Fitting a helical minibinder to CDP-paratose 2-epimerase

A site that mixes oily side chains, charges and exposed backbone poses a chemical problem: a binder must cover the nonpolar patches without leaving polar groups short of partners. The site here lay on CDP-paratose 2-epimerase from Nitrospinota, possibly a single domain of it, and the binder was an 83-residue helical miniprotein. Every structure and outcome below is a computer prediction, with no laboratory measurement behind it.

Target sequence: MGSPACRKDFFFFKEARNLEKITPKFLNFKILNQSTPEIQEGTKINYRLSLHGFPVSWISKITDWKPNQKFSDIQVKGPYSHWYHTHEFEEKNGGTLIKDHVLYKVPFGIPGDLVAGKWVRKDLEKVFTHRHKTIDTLLAN

Starting binder: ESHPERLFREAKEEREEEGEDDEAYAYRVWAEMLLNHLYDALRKKGISKKEAKKIRRKFRKAVFGPKNPLTLEELAEIIEKLQ

Backbone model:
Amino acid sequence: MGSPACRKDFFFFKEARNLEKITPKFLNFKILNQSTPEIQEGTKINYRLSLHGFPVSWISKITDWKPNQKFSDIQVKGPYSHWYHTHEFEEKNGGTLIKDHVLYKVPFGIPGDLVAGKWVRKDLEKVFTHRHKTIDTLLAN
Amino acid sequence: ESHPERLFREAKEEREEEGEDDEAYAYRVWAEMLLNHLYDALRKKGISKKEAKKIRRKFRKAVFGPKNPLTLEELAEIIEKLQ
Repeated sequence: MGSPACRKDFFFFKEARNLEKITPKFLNFKILNQSTPEIQEGTKINYRLSLHGFPVSWISKITDWKPNQKFSDIQVKGPYSHWYHTHEFEEKNGGTLIKDHVLYKVPFGIPGDLVAGKWVRKDLEKVFTHRHKTIDTLLAN
Repeated sequence: ESHPERLFREAKEEREEEGEDDEAYAYRVWAEMLLNHLYDALRKKGISKKEAKKIRRKFRKAVFGPKNPLTLEELAEIIEKLQ
């Protein structure tokens, strides 16, 4: 159910060290542990990163696992009220288009569209742009 | 109940089984991120490092104060006006 390119890109995400390779350095992203040797349905990943100069602990659980096509991570512990990130892998012109969709909710009385919405959107665009460029470089034929 | 809503509920139940207080943690994280953003906005306006730290410290006390605390929404509005 996936092209060779999608299989290659999807397989890249199964190895935790590869996730660290594609994350921008300003996040100081570090995986602390994970519940299975390779990422799969139900895997919990405990990690830390820096958000605007503040260290943050985060635990994600992998869900919606569909080899070579998609997977999602749902926040179990972290700075959001809700966080649900879906990664999709689609064949395009002999390569892979990686689509990222994030459904999130900021906590407390902060209006989502005032500062937090702009802030989060800007950060996400920066992170995903970097990820896609880095993956293209690392997995170039 | 939609698929994302079910996942959110299950994640919350898992946290509660572990006895963690995630609301206080999330509040702390967002407060500190906003305070750092305040610092950066002040520095971009030409405020010295020493004075920007002093102002951030005053706002930190206001956000975490027990009496009439500054809300995170109010802090976010102040930062927006500086930009």

At the start, the binder's first helix lay across target strands bearing Ile74, Val76 and Tyr84. Its second helix met the target's Phe54, Pro79, Pro107 and Trp119, and its fourth reached the target's Val115. Each variant was made from, and compared with, the best design so far, called the template.

1. Variant L7Y, L34A was predicted to be affinity-lowering. Binder Tyr7 kept the leucine's contacts with target Ile74 and Tyr84 and added a hydrogen bond to the Gln75 backbone, while binder Ala34 still touched target Trp119. Binder Phe8, however, lost target Ile74. Crowding by tyrosine or thinner coverage by alanine could have been responsible.

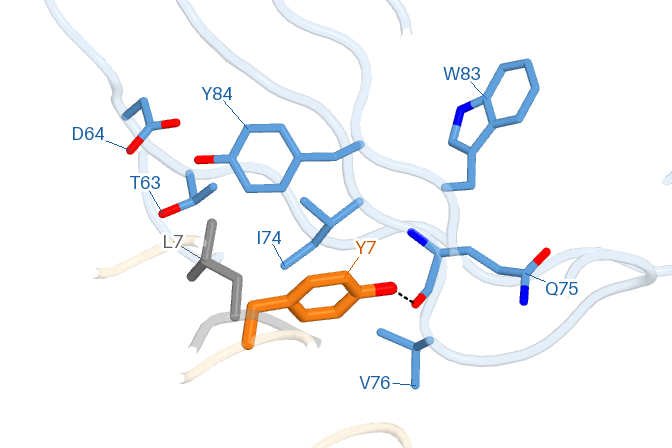
L7Y near target Ile74, Gln75 and Tyr84, with the old side chain gray, the new one orange and target residues blue. In every panel, a dashed line is a polar contact in that particular model; the description keeps to bonds found in a majority of the models.

2. In the F8L, W30V, K67R, E80R variant, the modelled interaction was greatly weakened, and no reliable binding arrangement emerged. Binder Phe8 had nestled against target Ile74, His82, Tyr84 and Leu103. Binder Trp30 had spanned target Tyr80, Val106, Pro107 and Ala116 and hydrogen-bonded to the Pro79 backbone. Shrinking both aromatics probably removed key anchors, although binder Glu80 also gave up the charge that paired it with target Lys118.

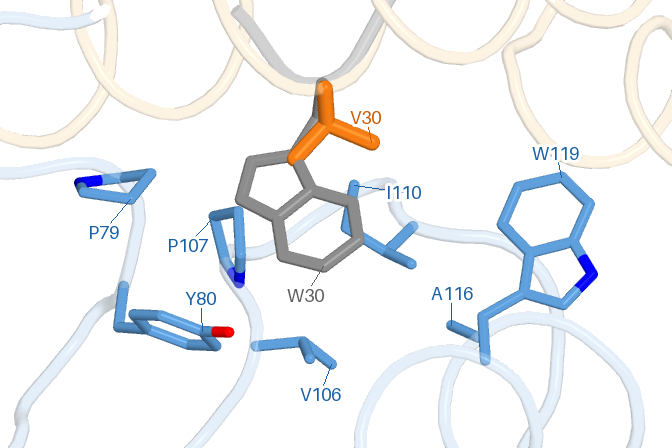
W30V amid target Pro79, Tyr80, Val106, Pro107 and Trp119.

3. The predicted affinity conferred by A76V exceeded that of the template. In the binder's fourth helix, alanine had touched only target Val115, whereas valine also reached Pro111. Its two extra methyl groups plausibly covered more of this nonpolar patch. The change was carried forward.

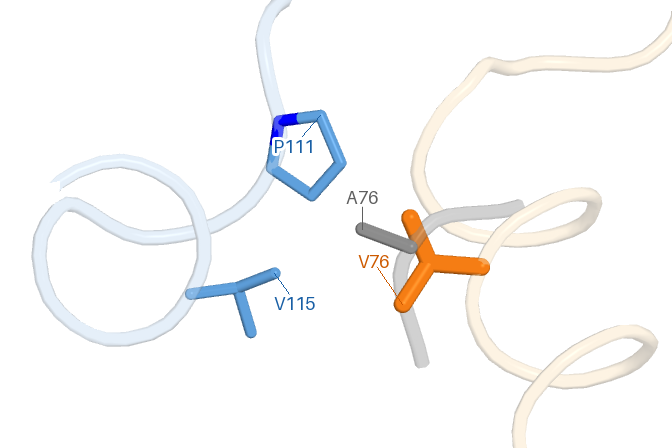
A76V beside target Pro111 and Val115.

4. With R28W, the binder was expected to hold the target about as firmly. Arg28, in the binder's second helix, had only grazed target Phe54, and tryptophan settled against it. An added aromatic contact was evidently not enough, and the template stayed.

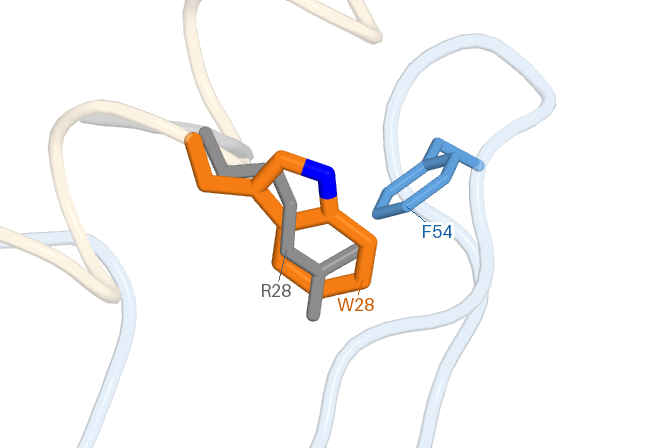
R28W beside target Phe54.

5. Next to the template, the A26V variant was predicted to bind about equally well. Valine in the binder's second helix touched the same target Pro79 and Pro107 as alanine, while neighbouring binder Tyr25 lost target Lys77 and Gly78. The extra bulk seemed tolerable but unproductive, and was not retained.

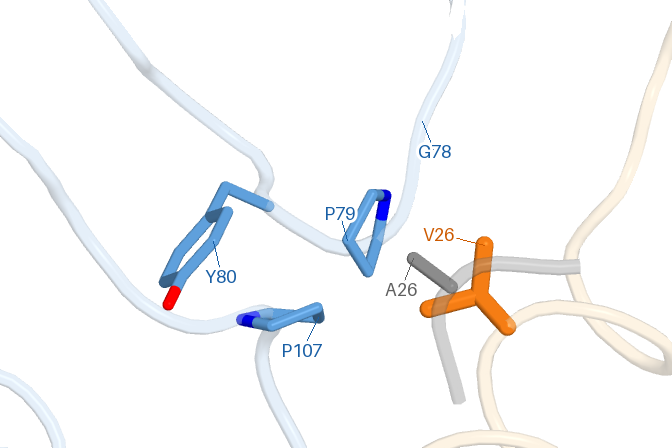
A26V near target Gly78, Pro79, Tyr80 and Pro107.

6. Variant L7I, E18K, E32D, E73Q was computed to be affinity-lowering. Binder residues 7, 32 and 73 kept their packing partners. At the end of the first helix, though, binder Glu18 had formed a salt bridge with target Lys44, and lysine now put two positive charges together. Repulsion was a likely contributor, though it was not tested alone.

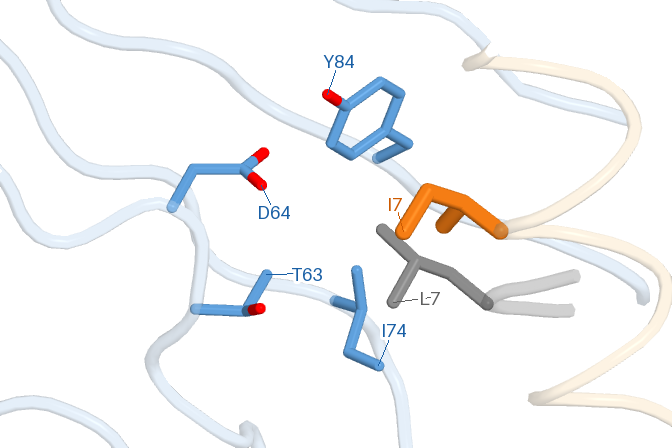
L7I near target Thr63, Asp64, Ile74 and Tyr84.

7. In the F8Y variant, the predicted interaction was essentially preserved. The binder's ring stayed against target Ile74 and His82 but exchanged Tyr84 and Leu103 for Trp83, whose backbone it hydrogen-bonded. The new bond may simply have offset the lost packing. The template kept phenylalanine.

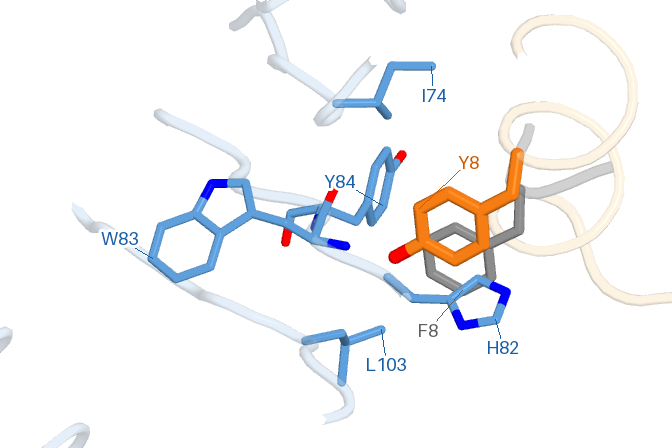
F8Y among target Ile74, His82, Trp83, Tyr84 and Leu103.

8. The modelled affinity conferred by P4L and E18M together surpassed the template's. Binder Leu4, like proline, lay against target Tyr84 and Leu103. Binder Met18 traded the salt bridge with target Lys44 for nonpolar contact with Ile59, so that bridge appeared dispensable. Either change might have improved the fit of the first helix, and both were carried forward.

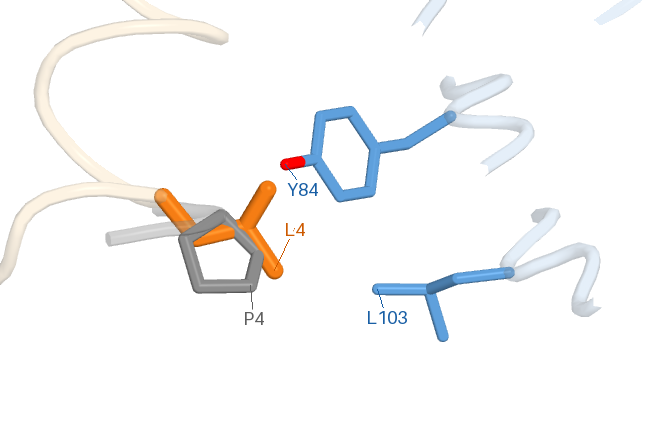
P4L beside target Tyr84 and Leu103.

9. With A26T, N36M, L72D and V76T, the binder was predicted to hold the target far less firmly. Binder Thr26 gained a hydrogen bond to the target's Gly78 backbone, but binder Met36 could not reproduce asparagine's bonds to the His52 and Gly53 backbone. Binder Leu72 and Val76 had both rested on target Pro111, and their polar replacements only skimmed the Ile110 and Pro111 patch. Lost hydrogen bonds and lost nonpolar cover may both have mattered.

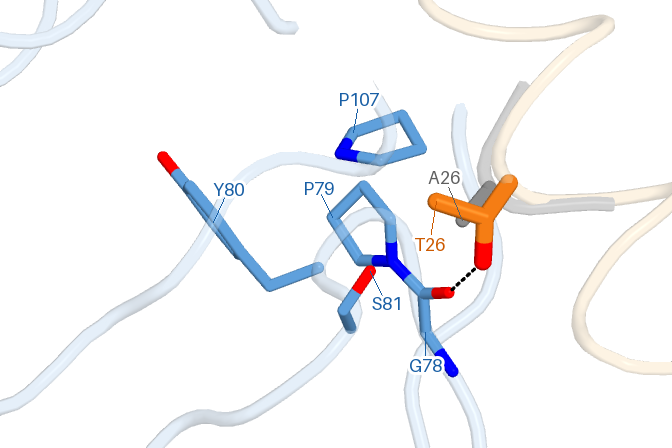
A26T near target Gly78, Pro79, Tyr80 and Pro107.

10. Next to the template, the L7S, E14R, A26V, E32W variant was predicted to bind far worse, with no dependable placement on the target. Binder Glu14 had paired with target Lys44 and Lys61, so arginine probably met repulsion. Binder Leu7, which had touched target Thr63 and Tyr84, shrank to a polar serine, and a bulky ring replaced binder Glu32 beside target Phe54. A26V had been neutral alone, making it the weakest suspect.

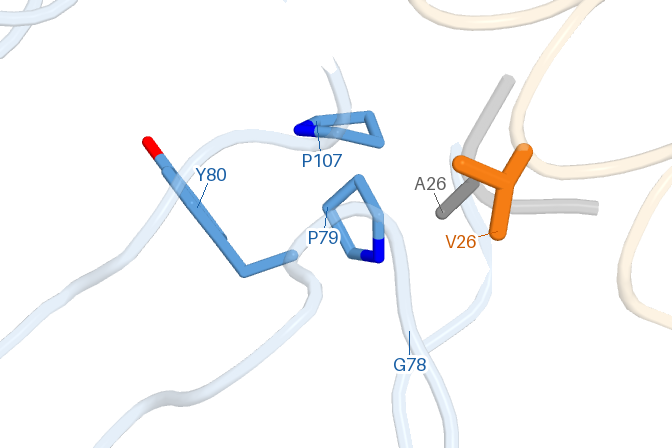
A26V beside target Gly78, Pro79, Tyr80 and Pro107.

11. Variant R15L, D22P, R28K, I79V was predicted to be affinity-enhancing. Binder Leu15 gave up arginine's hydrogen bond to the target's Val76 backbone but packed against both Val76 and Lys77, and binder Ala11 and Glu14 also reached that valine. Binder Lys28 only brushed target Phe54, and binder residues 22 and 79 had no stable contact before or after. Closer nonpolar packing may have helped, as may proline's rigidity at the start of the second helix. All four changes entered the template.

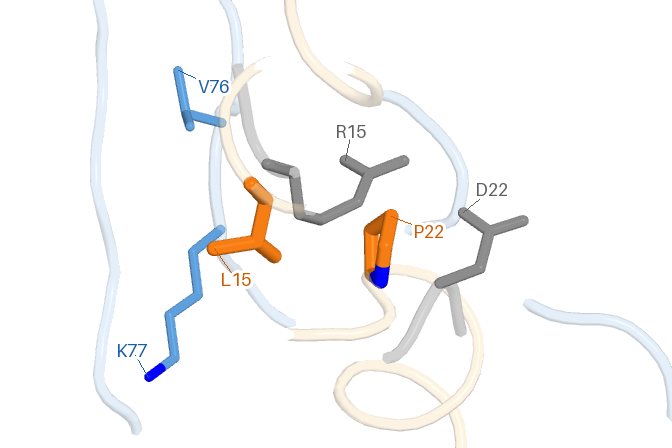
R15L and D22P, shown with target Val76 and Lys77.

12. In the E32K variant, the computed interaction was weakened. Both side chains leaned on target Phe54 from the binder's second helix, so the contacts did not explain the loss. The reversed charge may have suited its surroundings less well.

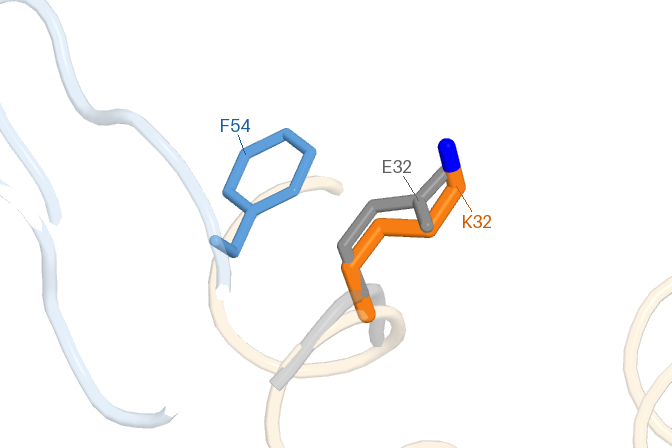
E32K beside target Phe54.

13. The predicted affinity conferred by L7K and L15D fell far below the template's. Binder Lys7 replaced packing on target Thr63 with a hydrogen bond, touched Tyr84 and formed a salt bridge with Asp64, which binder His3 no longer contacted. Binder Asp15 still lay against target Val76 and Lys77. Pressing a short carboxylate against valine was plausibly costly, although the two changes were not separated.

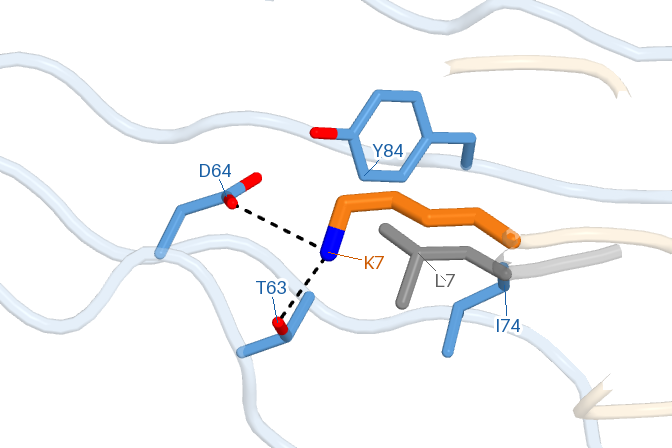
L7K near target Thr63, Asp64, Ile74 and Tyr84.

14. With M18I, A26L, L34M and V76M, the binder was expected to hold the target less firmly. Binder residue 18 still only grazed target Ile59, and residue 34 kept Trp119. Binder Leu26 added target Phe108 to its partners, while binder Met76 left target Pro111 and Val115 for Ile110. Binder Val29 also lost target Pro79, suggesting that the larger side chains disturbed the fit.

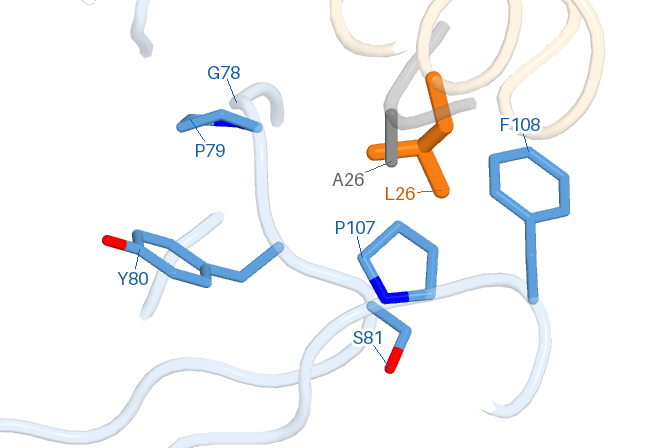
A26L near target Pro79, Tyr80, Pro107 and Phe108.

15. Next to the template, the F59H, K67G variant was predicted to bind about equally well. Neither position, one in the binder's third helix and one in a loop, made lasting contact with the target before or after, which probably explained the tolerance. Neither change was kept.

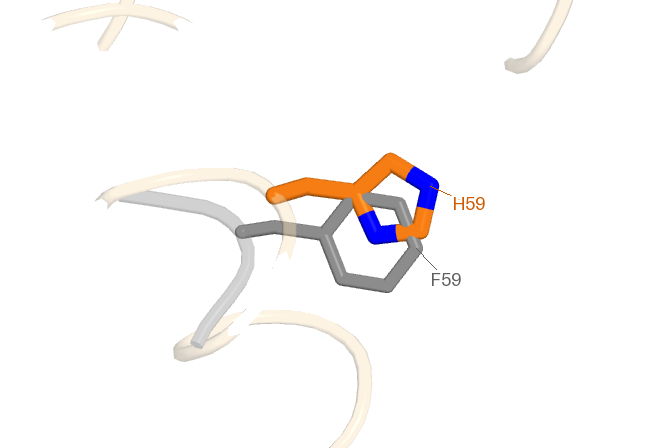
F59H, with no target residue close enough to be drawn.

16. Variant V76A was modelled as affinity-preserving. The binder's alanine lost valine's contacts with target Pro111 and Val115 and only brushed Ile110 and Leu114. Elsewhere, binder Met18 gained target Ile59 and binder Tyr25 gained Val56. Since the opposite change had helped in variant 3, valine's benefit apparently depended on the rest of the interface. The template kept valine.

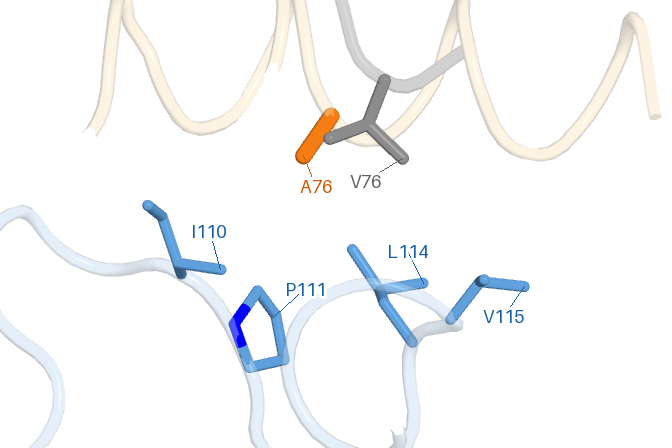
V76A near target Ile110, Pro111, Leu114 and Val115.

17. In the A11N, E23K variant, the predicted interaction was greatly weakened. In the binder's first helix, Ala11 had fitted against target Ile74 and Val76, and asparagine exchanged that packing for hydrogen bonds to Lys61 and the Gln75 backbone. Binder Glu23 had hydrogen-bonded to target Ser81 and the Phe108 backbone, and lysine lost both bonds. The new polar contacts apparently did not repay these losses.

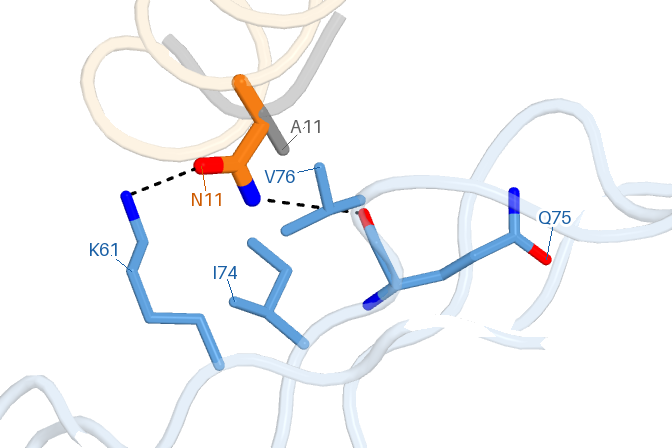
A11N near target Lys61, Ile74, Gln75 and Val76.

The best design overall was variant 11, which carried P4L, R15L, E18M, D22P, R28K, A76V and I79V. It was predicted to bind far better than the starting binder, with a confidently modelled interface.

Final binder: ESHLERLFREAKEELEEMGEDPEAYAYKVWAEMLLNHLYDALRKKGISKKEAKKIRRKFRKAVFGPKNPLTLEELVEIVEKLQ

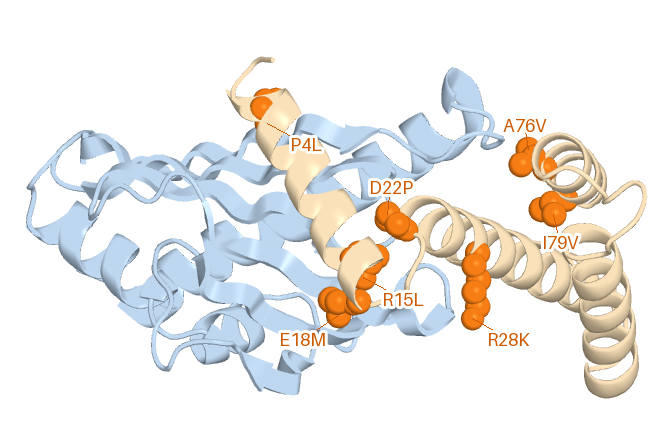
The final complex, with the target pale blue, the binder pale orange and side chains that differ from the start as orange spheres.

The predictions favored two aromatic anchors on the binder: phenylalanine or tyrosine at position 8, against target Ile74 and His82, and Trp30, against target Val106, Pro107, Trp119 and their neighbours. Around these they favored nonpolar side chains of modest size. Binder Leu4, Leu7, Ala11 and Leu15 covered the target's strands, and alanine or valine suited binder position 26, by target Pro79. Binder Met33 and Leu34 met target Trp119, while binder Leu72 and a valine or alanine at 76 faced the patch around target Ile110 and Pro111.

Polar side chains were favored where the target offered matching partners: binder Glu14 by target Lys44 and Lys61, binder Glu23 by target Ser81, and binder Asn36 by the backbone of target His52 and Gly53. The predictions disfavored lysine at binder position 32. With less certainty, because the changes came in groups, they also disfavored shrinking the anchors, placing positive charge at binder positions 14, 18 or 23, and trading nonpolar packing for polar contacts at 7, 11, 15, 72 or 76.